Substitutions in a minibinder against baculoviral IAP repeat-containing protein 5 from Aculeata

Target sequence: MIMDLLPDHDSTFWKTGRLKTFEDWPFQSSDNSCNPEKMAAAGFFTVGGKEEPDLVECFICSKQLDGWDPEDDPWNEHIKHQSNCPFINLGKPDETLWTVSELFNLFKKYTVKECTRELNKAITTAKEESIRLVEEIPHIYMELRKNITNQS

Starting binder sequence: MSIALIIFKRTLKRLKKFFKKYGGKFSKEERKEFLSLQIDWLKEIKDESEDDDTFTPEDAAEVKEIMKAMEKLLSSDDIDLESLLKLFDKV

Backbone model:
């Protein structure tokens, strides 16, 4: 049953989607306590790119952690640094064990987080475009004024 | 349209894909529980709308209409998957 509930491997809502973000993760060995499988199971996915390859974020609580040691246990680090995370409080890292209510509650929180992030990016982009347009106006104005006044 | 209502509609659209594929594996009781959770969320949106400058009279009418449709389906004797998916299409 639960395997039928994991069709979208691209979404960070699912463990398999989070796992895909660990391509450049520094601690790839299965001997590492913080290997990609364990990191994804603890709710983490990478967000730092090549500049910060060990920077991760929780798909629910948005807590960001870095400075990983290969002996770190991701689940215990998550509890230690964000004990009030709804995903941690659920205590079910195995998605196949989620009830309908548990699935919906987490999916609601995930969707709110994702939409809020997208909205904030759109607002930031619009502000940057407005600033660039305002900065161009003096140059355009001075060129127009120079051309108009040349005959007087 | 208010940001809260946009997020609600987007969430239901994503869940529609999920239920279309897997909804036949949920019991009648699980479908009722899911529907109750949606109604509760819409009540939260309505209650918080007094502090939301983006919430319009049109949003209020839409929330009321969606809640009415969901409550009607919840009160029915058998909440089948097809009726639930049809409701998602109207949201």
């Amino acid at each position: 049953m639960i395997m039928d509930l994991l069709p979208d491997h691209d979404s960070t809502f699912w463990k398999t989607g989070r796992l895909k973000t660990f391509e450049d993760w520094p601690f790839q060995s299965s001997d590492n306590s913080c290997n990609p499988e364990k990191m994804a199971a603890a709710g983490f996915f990478t967000v730092g790119g090549k500049e910060e390859p060990d920077l991760v974020e929780c798909f629910i609580c948005s807590k960001q952690l870095d400075g990983w040691d290969p002996e770190d246990d991701p689940w215990n680090e998550h509890i230690k640094h964000q004990s009030n995370c709804p995903f941690i409080n659920l205590g079910k890292p195995d998605e196949t064990l989620w009830t309908v209510s548990e699935l919906f509650n987490l999916f609601k929180k995930y969707t709110v987080k994702e939409c809020t992030r997208e909205l904030n990016k759109a607002i930031t982009t619009a502000k940057e475009e407005s600033i660039r347009l305002v900065e161009e106006i003096p140059h355009i104005y001075m060129e127009l004024r120079k051309n108009i006044t040349n005959q007087s | 349209m208010s940001i809260a209502l946009i997020i609600f509609k987007r969430t239901l659209k994503r869940l529609k894909k999920f239920f279309k594929k897997y909804g036949g594996k949920f019991s009648k009781e699980e479908r009722k529980e899911f529907l109750s959770l949606q109604i509760d969320w819409l009540k939260e949106i309505k209650d918080e709308s007094e502090d939301d400058d983006t919430f319009t009279p049109e949003d209020a009418a839409e929330v009321k209409e969606i809640m009415k449709a969901m409550e009607k389906l919840l009160s029915s004797d058998d909440i089948d998957l097809e009726s639930l998916l049809k409701l998602f299409d109207k949201v």

All structures and binding effects described here are computed, and none has been measured.

Mutant 1. Leu15→Ala/Glu44→Met is made on the starting binder, the first template. Leu15, in helix 1, rests on target Phe104 and Phe107, and Glu44, in helix 2, forms a salt bridge with target Lys108. Computed binding goes down, and no reliable pose emerges. Lost hydrophobic bulk, the lost charge pair or both could be responsible.

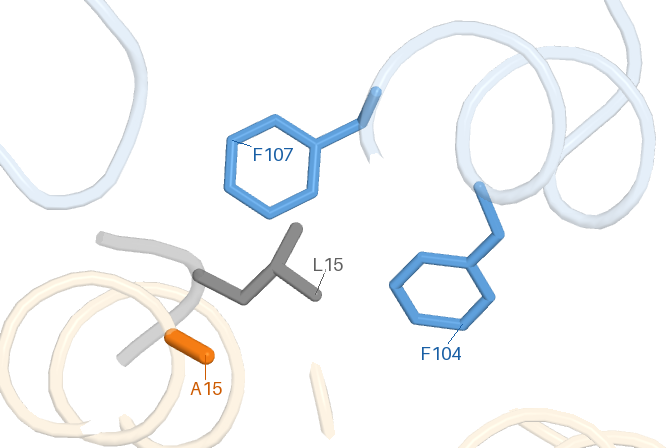
Leu15→Ala beside target Phe104 and Phe107, with the old side chain gray, the new one orange and target residues blue. Dashes in these pictures mark polar contacts in a single prediction; a bond that most other predictions lack is treated as absent in the text.

Mutant 2. Glu30→Ile/Phe34→Met alters two helix 2 residues, which lie against target Val100 and Phe104, respectively. The mutant is a poorer predicted binder. Its placement on the target is uncertain, so contacts cannot explain the decline.

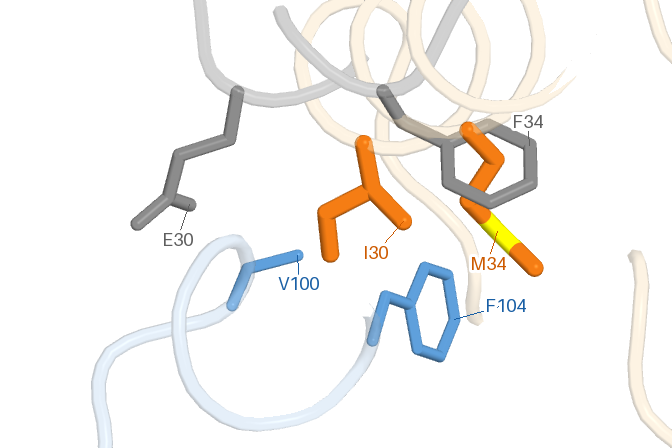
Phe34→Met and Glu30→Ile with target Val100 and Phe104.

Mutant 3. Tyr22→Lys replaces a helix 1 ring that contacts target Asp4, Leu5 and Pro7. Predicted affinity is higher, and this becomes the template. Lys22 only grazes target Leu5, and binder Thr11 loses its packing against target Thr111. Contacts do not account for the gain, although a positive charge may suit this acidic stretch of the target.

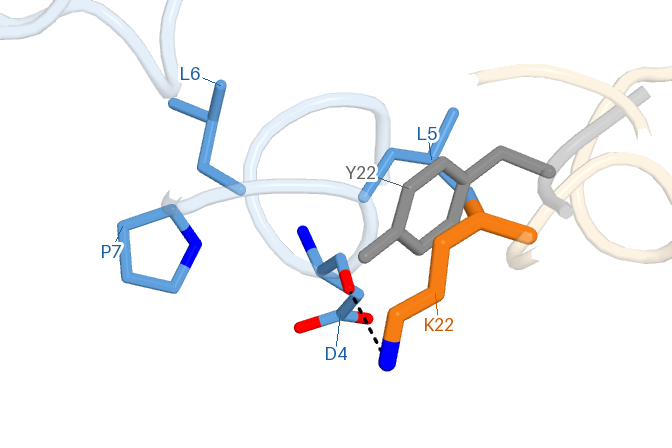
Tyr22→Lys with target Asp4, Leu5, Leu6 and Pro7.

Mutant 4. Ile3→Phe/Ile7→Val changes the start of helix 1, where Ile3 has no lasting target contact and Ile7 meets target Val112 and Cys115. The mutant ranks better, and both substitutions are kept. Phe3 reaches target Cys115, Thr116 and Leu119, while Val7 retains the earlier partners and adds target Thr111. Wider coverage of the target helix plausibly helps, but neither substitution is tested alone.

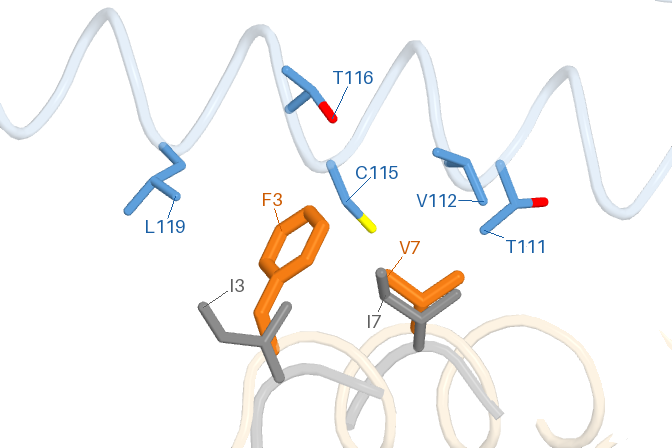
Ile7→Val and Ile3→Phe with target Thr111, Val112, Cys115, Thr116 and Leu119.

Mutant 5. Val7→His substitutes the residue seated among target Thr111, Val112 and Cys115. Computed binding goes down sharply. His7 hydrogen-bonds to target Thr111 and to the backbone of Lys108 and Val112, but binder Phe3 loses target Leu119 and binder Arg10 loses target Thr111. The larger, polar ring probably disturbs a close fit, at a cost that new hydrogen bonds do not repay.

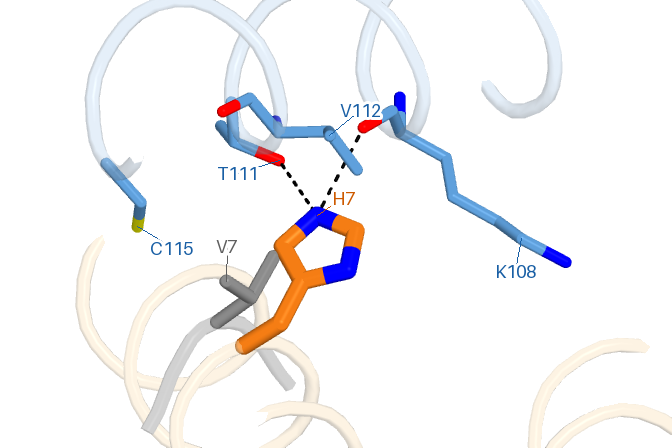
Val7→His with target Lys108, Thr111, Val112 and Cys115.

Mutant 6. Thr11→Trp/Trp41→Tyr involves both contacting helices: Thr11 touches target Phe107, and Trp41 lies on target Phe104 and Lys108. Predicted affinity is much lower, with no dependable model of the complex. Tryptophan may be too large for position 11, though Tyr41 could also contribute.

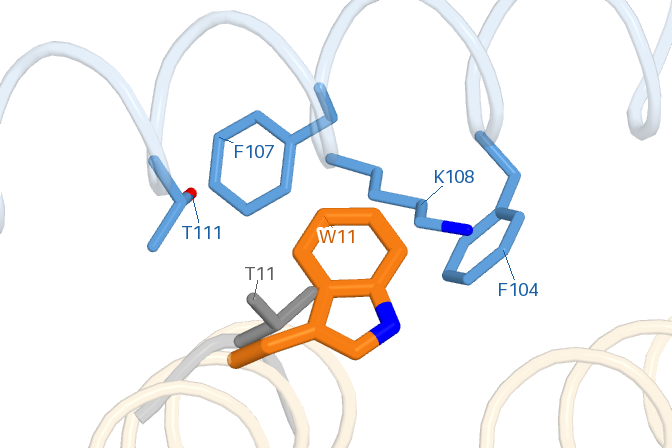
Thr11→Trp laid onto the template's pose, with target Phe104, Phe107, Lys108 and Thr111.

Mutant 7. Arg14→Met/Leu15→Val changes neighbors in helix 1. Arg14 contacts target Phe107 and pairs with target Glu114, while Leu15 touches target Phe104 and Phe107. The result is a better predicted binder and the new template. Met14 trades the salt bridge for packing among target Phe13, Phe107 and Tyr110, and Val15 keeps Phe107. Binder Thr11 gains a hydrogen bond to target Thr111, and binder Phe18 reaches target Phe107. Flexible, nonpolar methionine seems suited to this aromatic cluster, though Val15 may share the credit.

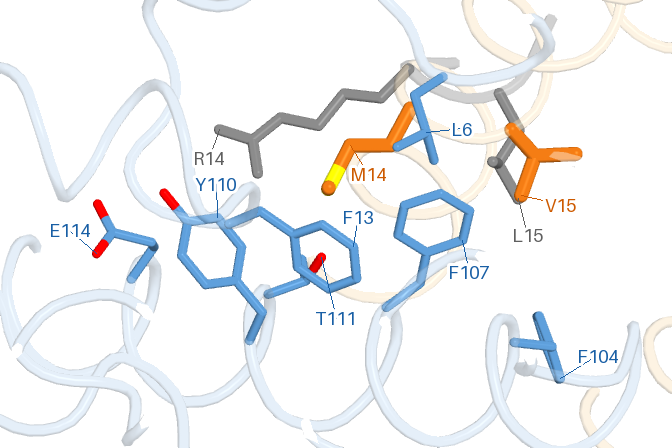
Arg14→Met and Leu15→Val with target Phe13, Phe104, Phe107, Tyr110 and Glu114.

Mutant 8. In Arg10→Pro/Pro57→Glu, Arg10 contacts target Cys115 and forms a salt bridge with target Glu118, whereas Pro57, in helix 3, has no consistent target partner. The mutant ranks far worse and cannot be placed with confidence. Proline is the likelier cause, since it removes the charge and tends to break helices.

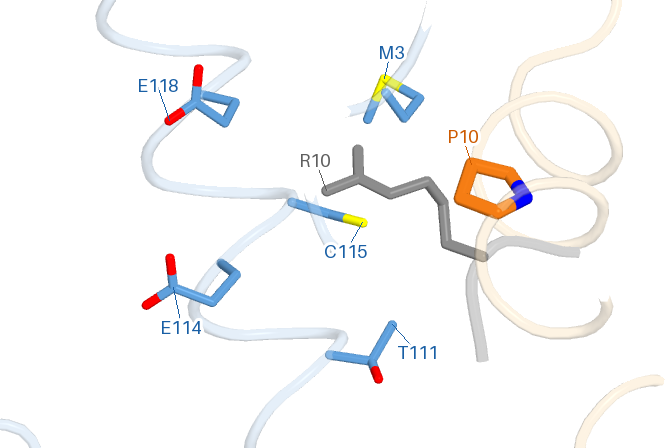
Arg10→Pro with target Thr111, Glu114, Cys115 and Glu118.

Mutant 9. Phe18→Thr/Phe26→Leu removes two rings. Phe18 sits against target Pro7, Trp14, Leu103 and Phe107, and Phe26, in the loop after helix 1, brushes target Val100. Predicted affinity is essentially unchanged, so the template stays. Thr18 only skims target Trp14 and Phe107, and Leu26 remains marginal. Binder Thr11 gains target Phe104, but other contacts fall away, leaving the tolerance unexplained.

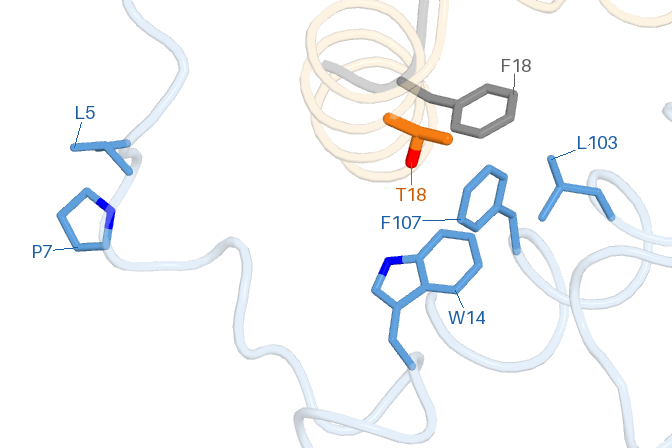
Phe18→Thr with target Leu5, Pro7, Trp14, Leu103 and Phe107.

Mutant 10. Val7→Leu/Met14→Asp replaces the valine facing target Thr111, Val112 and Cys115 and the methionine facing target Phe13, Phe107 and Tyr110. Computed binding goes down steeply, and the pose is unreliable. Aspartate would put a charge among aromatic rings, and leucine may crowd position 7; these effects cannot be separated.

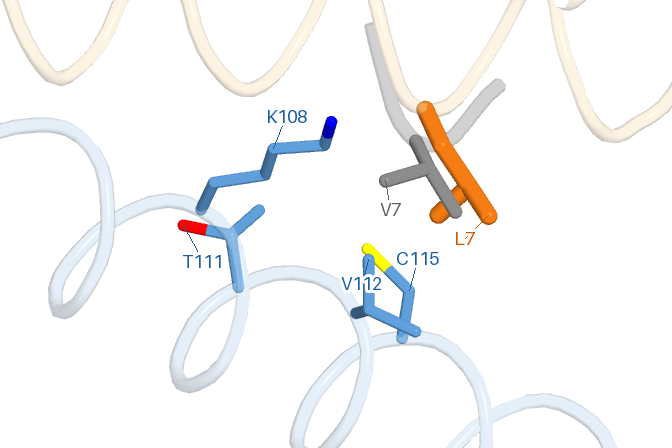
Val7→Leu with target Lys108, Thr111, Val112 and Cys115.

Mutant 11. Lys21→Ser/Lys25→Leu acts at the end of helix 1, where Lys21 touches target Pro7, and Lys25 touches target Leu5 and pairs with Asp4. The mutant ranks about level with the template and is not kept. Ser21 and Leu25 preserve the packing, so the lost salt bridge appears to matter little.

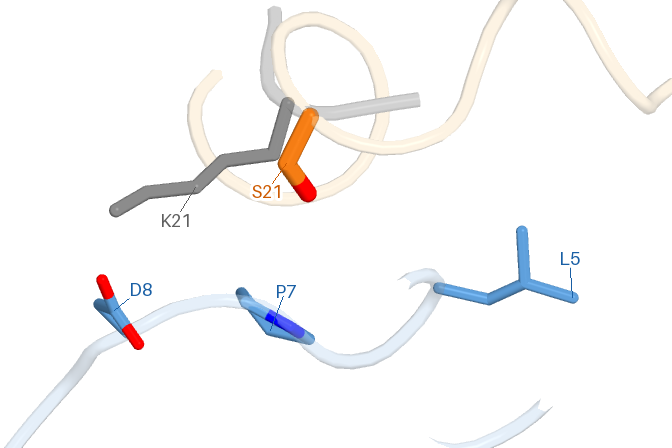
Lys21→Ser with target Leu5, Pro7 and Asp8.

Mutant 12. Leu37→Asp replaces a helix 2 residue resting on target Ser101 and Phe104. The mutant is a poorer predicted binder. Asp37 leaves Phe104 and hardly reaches Ser101, although binder Glu33 gains a hydrogen bond to that serine. A short, charged side chain is presumably poor cover for the phenyl ring.

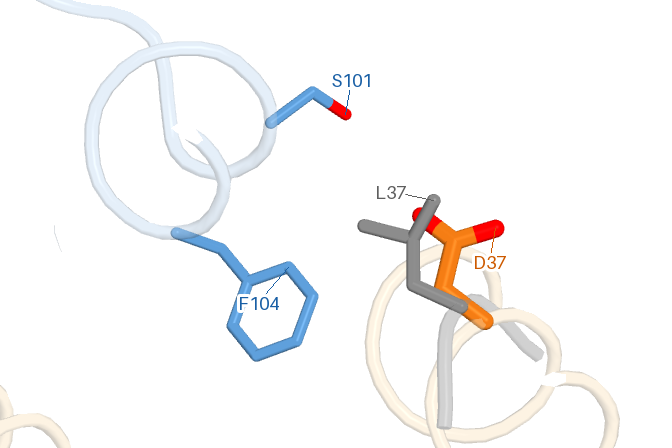
Leu37→Asp with target Ser101 and Phe104.

Mutant 13. Phe34→Leu/Gln38→Met changes successive turns of helix 2. Both residues contact target Phe104, and Phe34 also meets target Val100. Computed binding goes up, and the pair enters the template. The new side chains keep the same partners, while helix 1 sheds some contacts. A better-fitting, less polar surround for Phe104 may explain the gain, which cannot be assigned to either substitution.

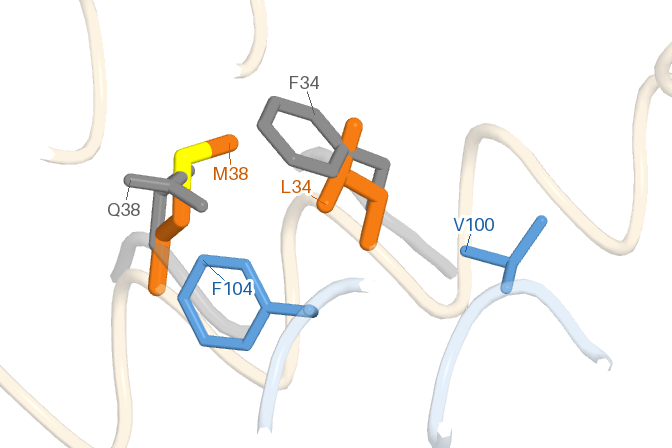
Phe34→Leu and Gln38→Met with target Val100 and Phe104.

Mutant 14. Phe26→Leu/Lys64→Arg combines the loop residue on target Val100 with a helix 3 residue lacking steady target contact. Predicted affinity hardly moves, and the template is retained. Leu26 touches Val100 only lightly and Arg64 finds no partner, suggesting that the ring at position 26 is dispensable.

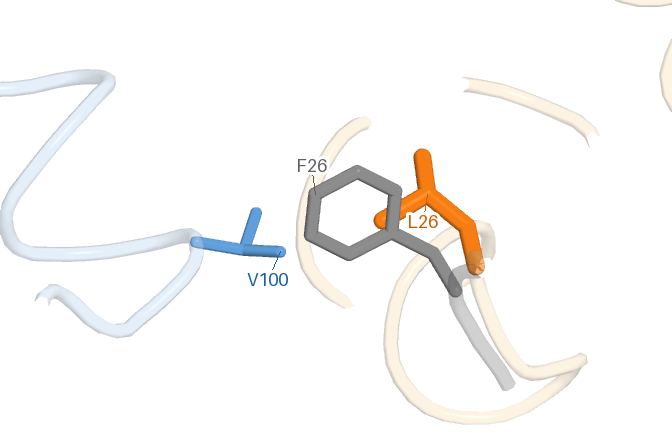
Phe26→Leu with target Val100.

Mutant 15. Met14→Trp/Phe26→Ile removes the methionine among target Phe13, Phe107 and Tyr110 and the ring on target Val100. The mutant ranks much worse. Trp14 of the binder keeps target Phe107 but turns from Phe13 and Tyr110 toward Pro7 and Leu103, and Ile26 disengages. Binder Thr11, Val15 and Phe18 also lose contacts, suggesting that the bulky indole unseats helix 1, although Ile26 may contribute.

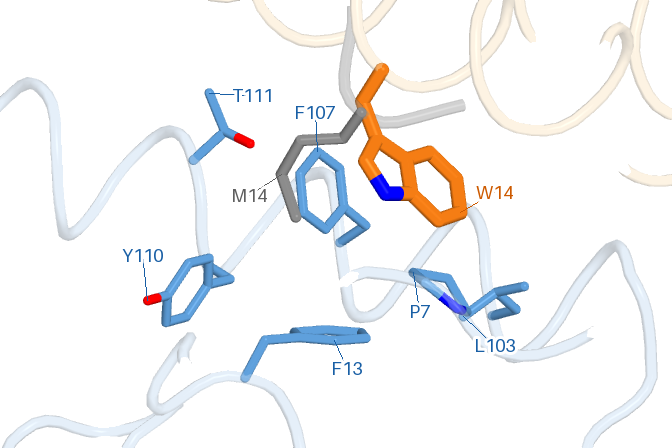
Met14→Trp with target Pro7, Phe13, Leu103, Phe107 and Tyr110.

Mutant 16. Met14→Leu/Leu37→Val shortens the residue in the target's Phe13, Phe107 and Tyr110 cluster and the one on target Ser101 and Phe104. Predicted affinity is far lower. Leu14 retains only Phe107 and Val37 only Phe104. Reduced reach at either site probably outweighs the contacts gained by binder Thr11 and Glu33.

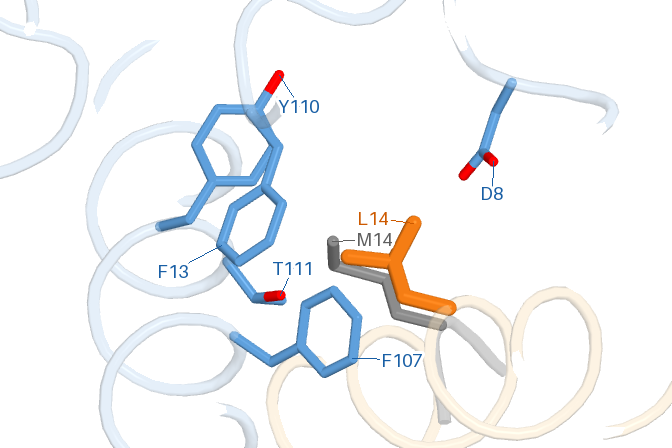
Met14→Leu with target Phe13, Phe107 and Tyr110.

Mutant 17. Lys25→Leu/Trp41→Phe replaces the lysine paired with target Asp4 and the tryptophan on target Phe104 and Lys108. Computed binding holds steady, and the template stands. Leu25 grazes target Leu5, and Phe41 keeps only Lys108. Binder Thr11 picks up target Phe104, perhaps compensating for the smaller ring.

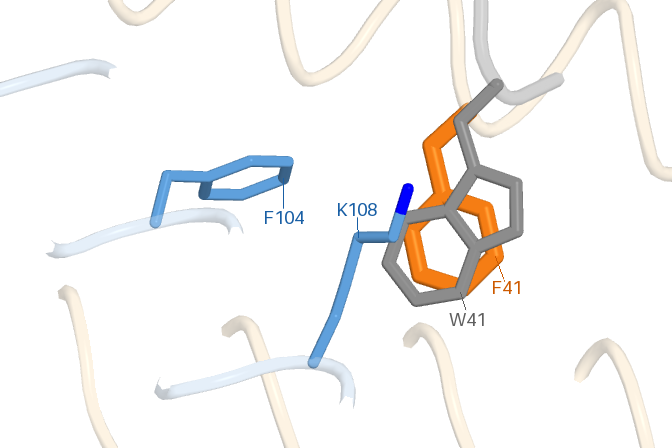
Trp41→Phe with target Phe104 and Lys108.

The best design is mutant 13, which carries Ile3→Phe/Ile7→Val/Arg14→Met/Leu15→Val/Tyr22→Lys/Phe34→Leu/Gln38→Met. It is a far better predicted binder than the starting design, and its interface is modelled with confidence.

Final binder sequence: MSFALIVFKRTLKMVKKFFKKKGGKFSKEERKELLSLMIDWLKEIKDESEDDDTFTPEDAAEVKEIMKAMEKLLSSDDIDLESLLKLFDKV

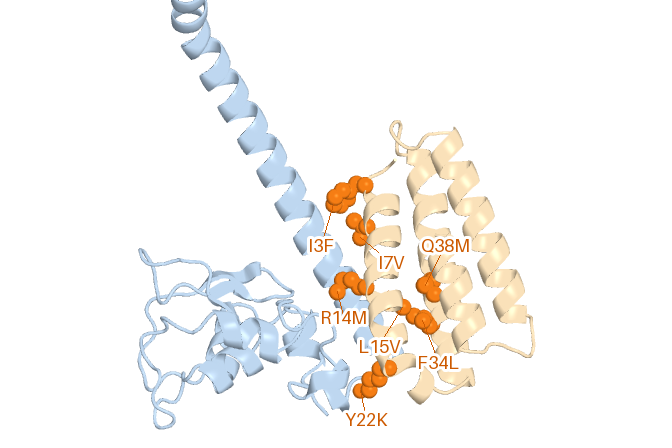
The final complex, with the target pale blue, the binder pale orange and side chains that differ from the start as orange spheres.

The predictions favor largely nonpolar coverage of the target helix from Val100 to Cys115, though most substitutions are assessed only in pairs. In binder helix 1, they favor Phe3 near target Cys115, a compact valine at position 7, and a long, flexible methionine at 14 for target Phe13, Phe107 and Tyr110, with Val15 alongside. Binder Thr11 hydrogen-bonds to target Thr111, and binder Arg10 pairs with target Glu118. In helix 2, Leu34, Leu37, Met38 and an aromatic residue at 41 suit the surface around target Phe104. Lysine is preferred to tyrosine at binder position 22, near target Asp4, while positions 18, 21, 25 and 26 tolerate some change.

The clearest things to avoid are histidine at binder position 7 and aspartate at 37, each of which lowers predicted affinity on its own. Paired substitutions also argue against proline at 10, tryptophan at 11, and aspartate, tryptophan or leucine at 14.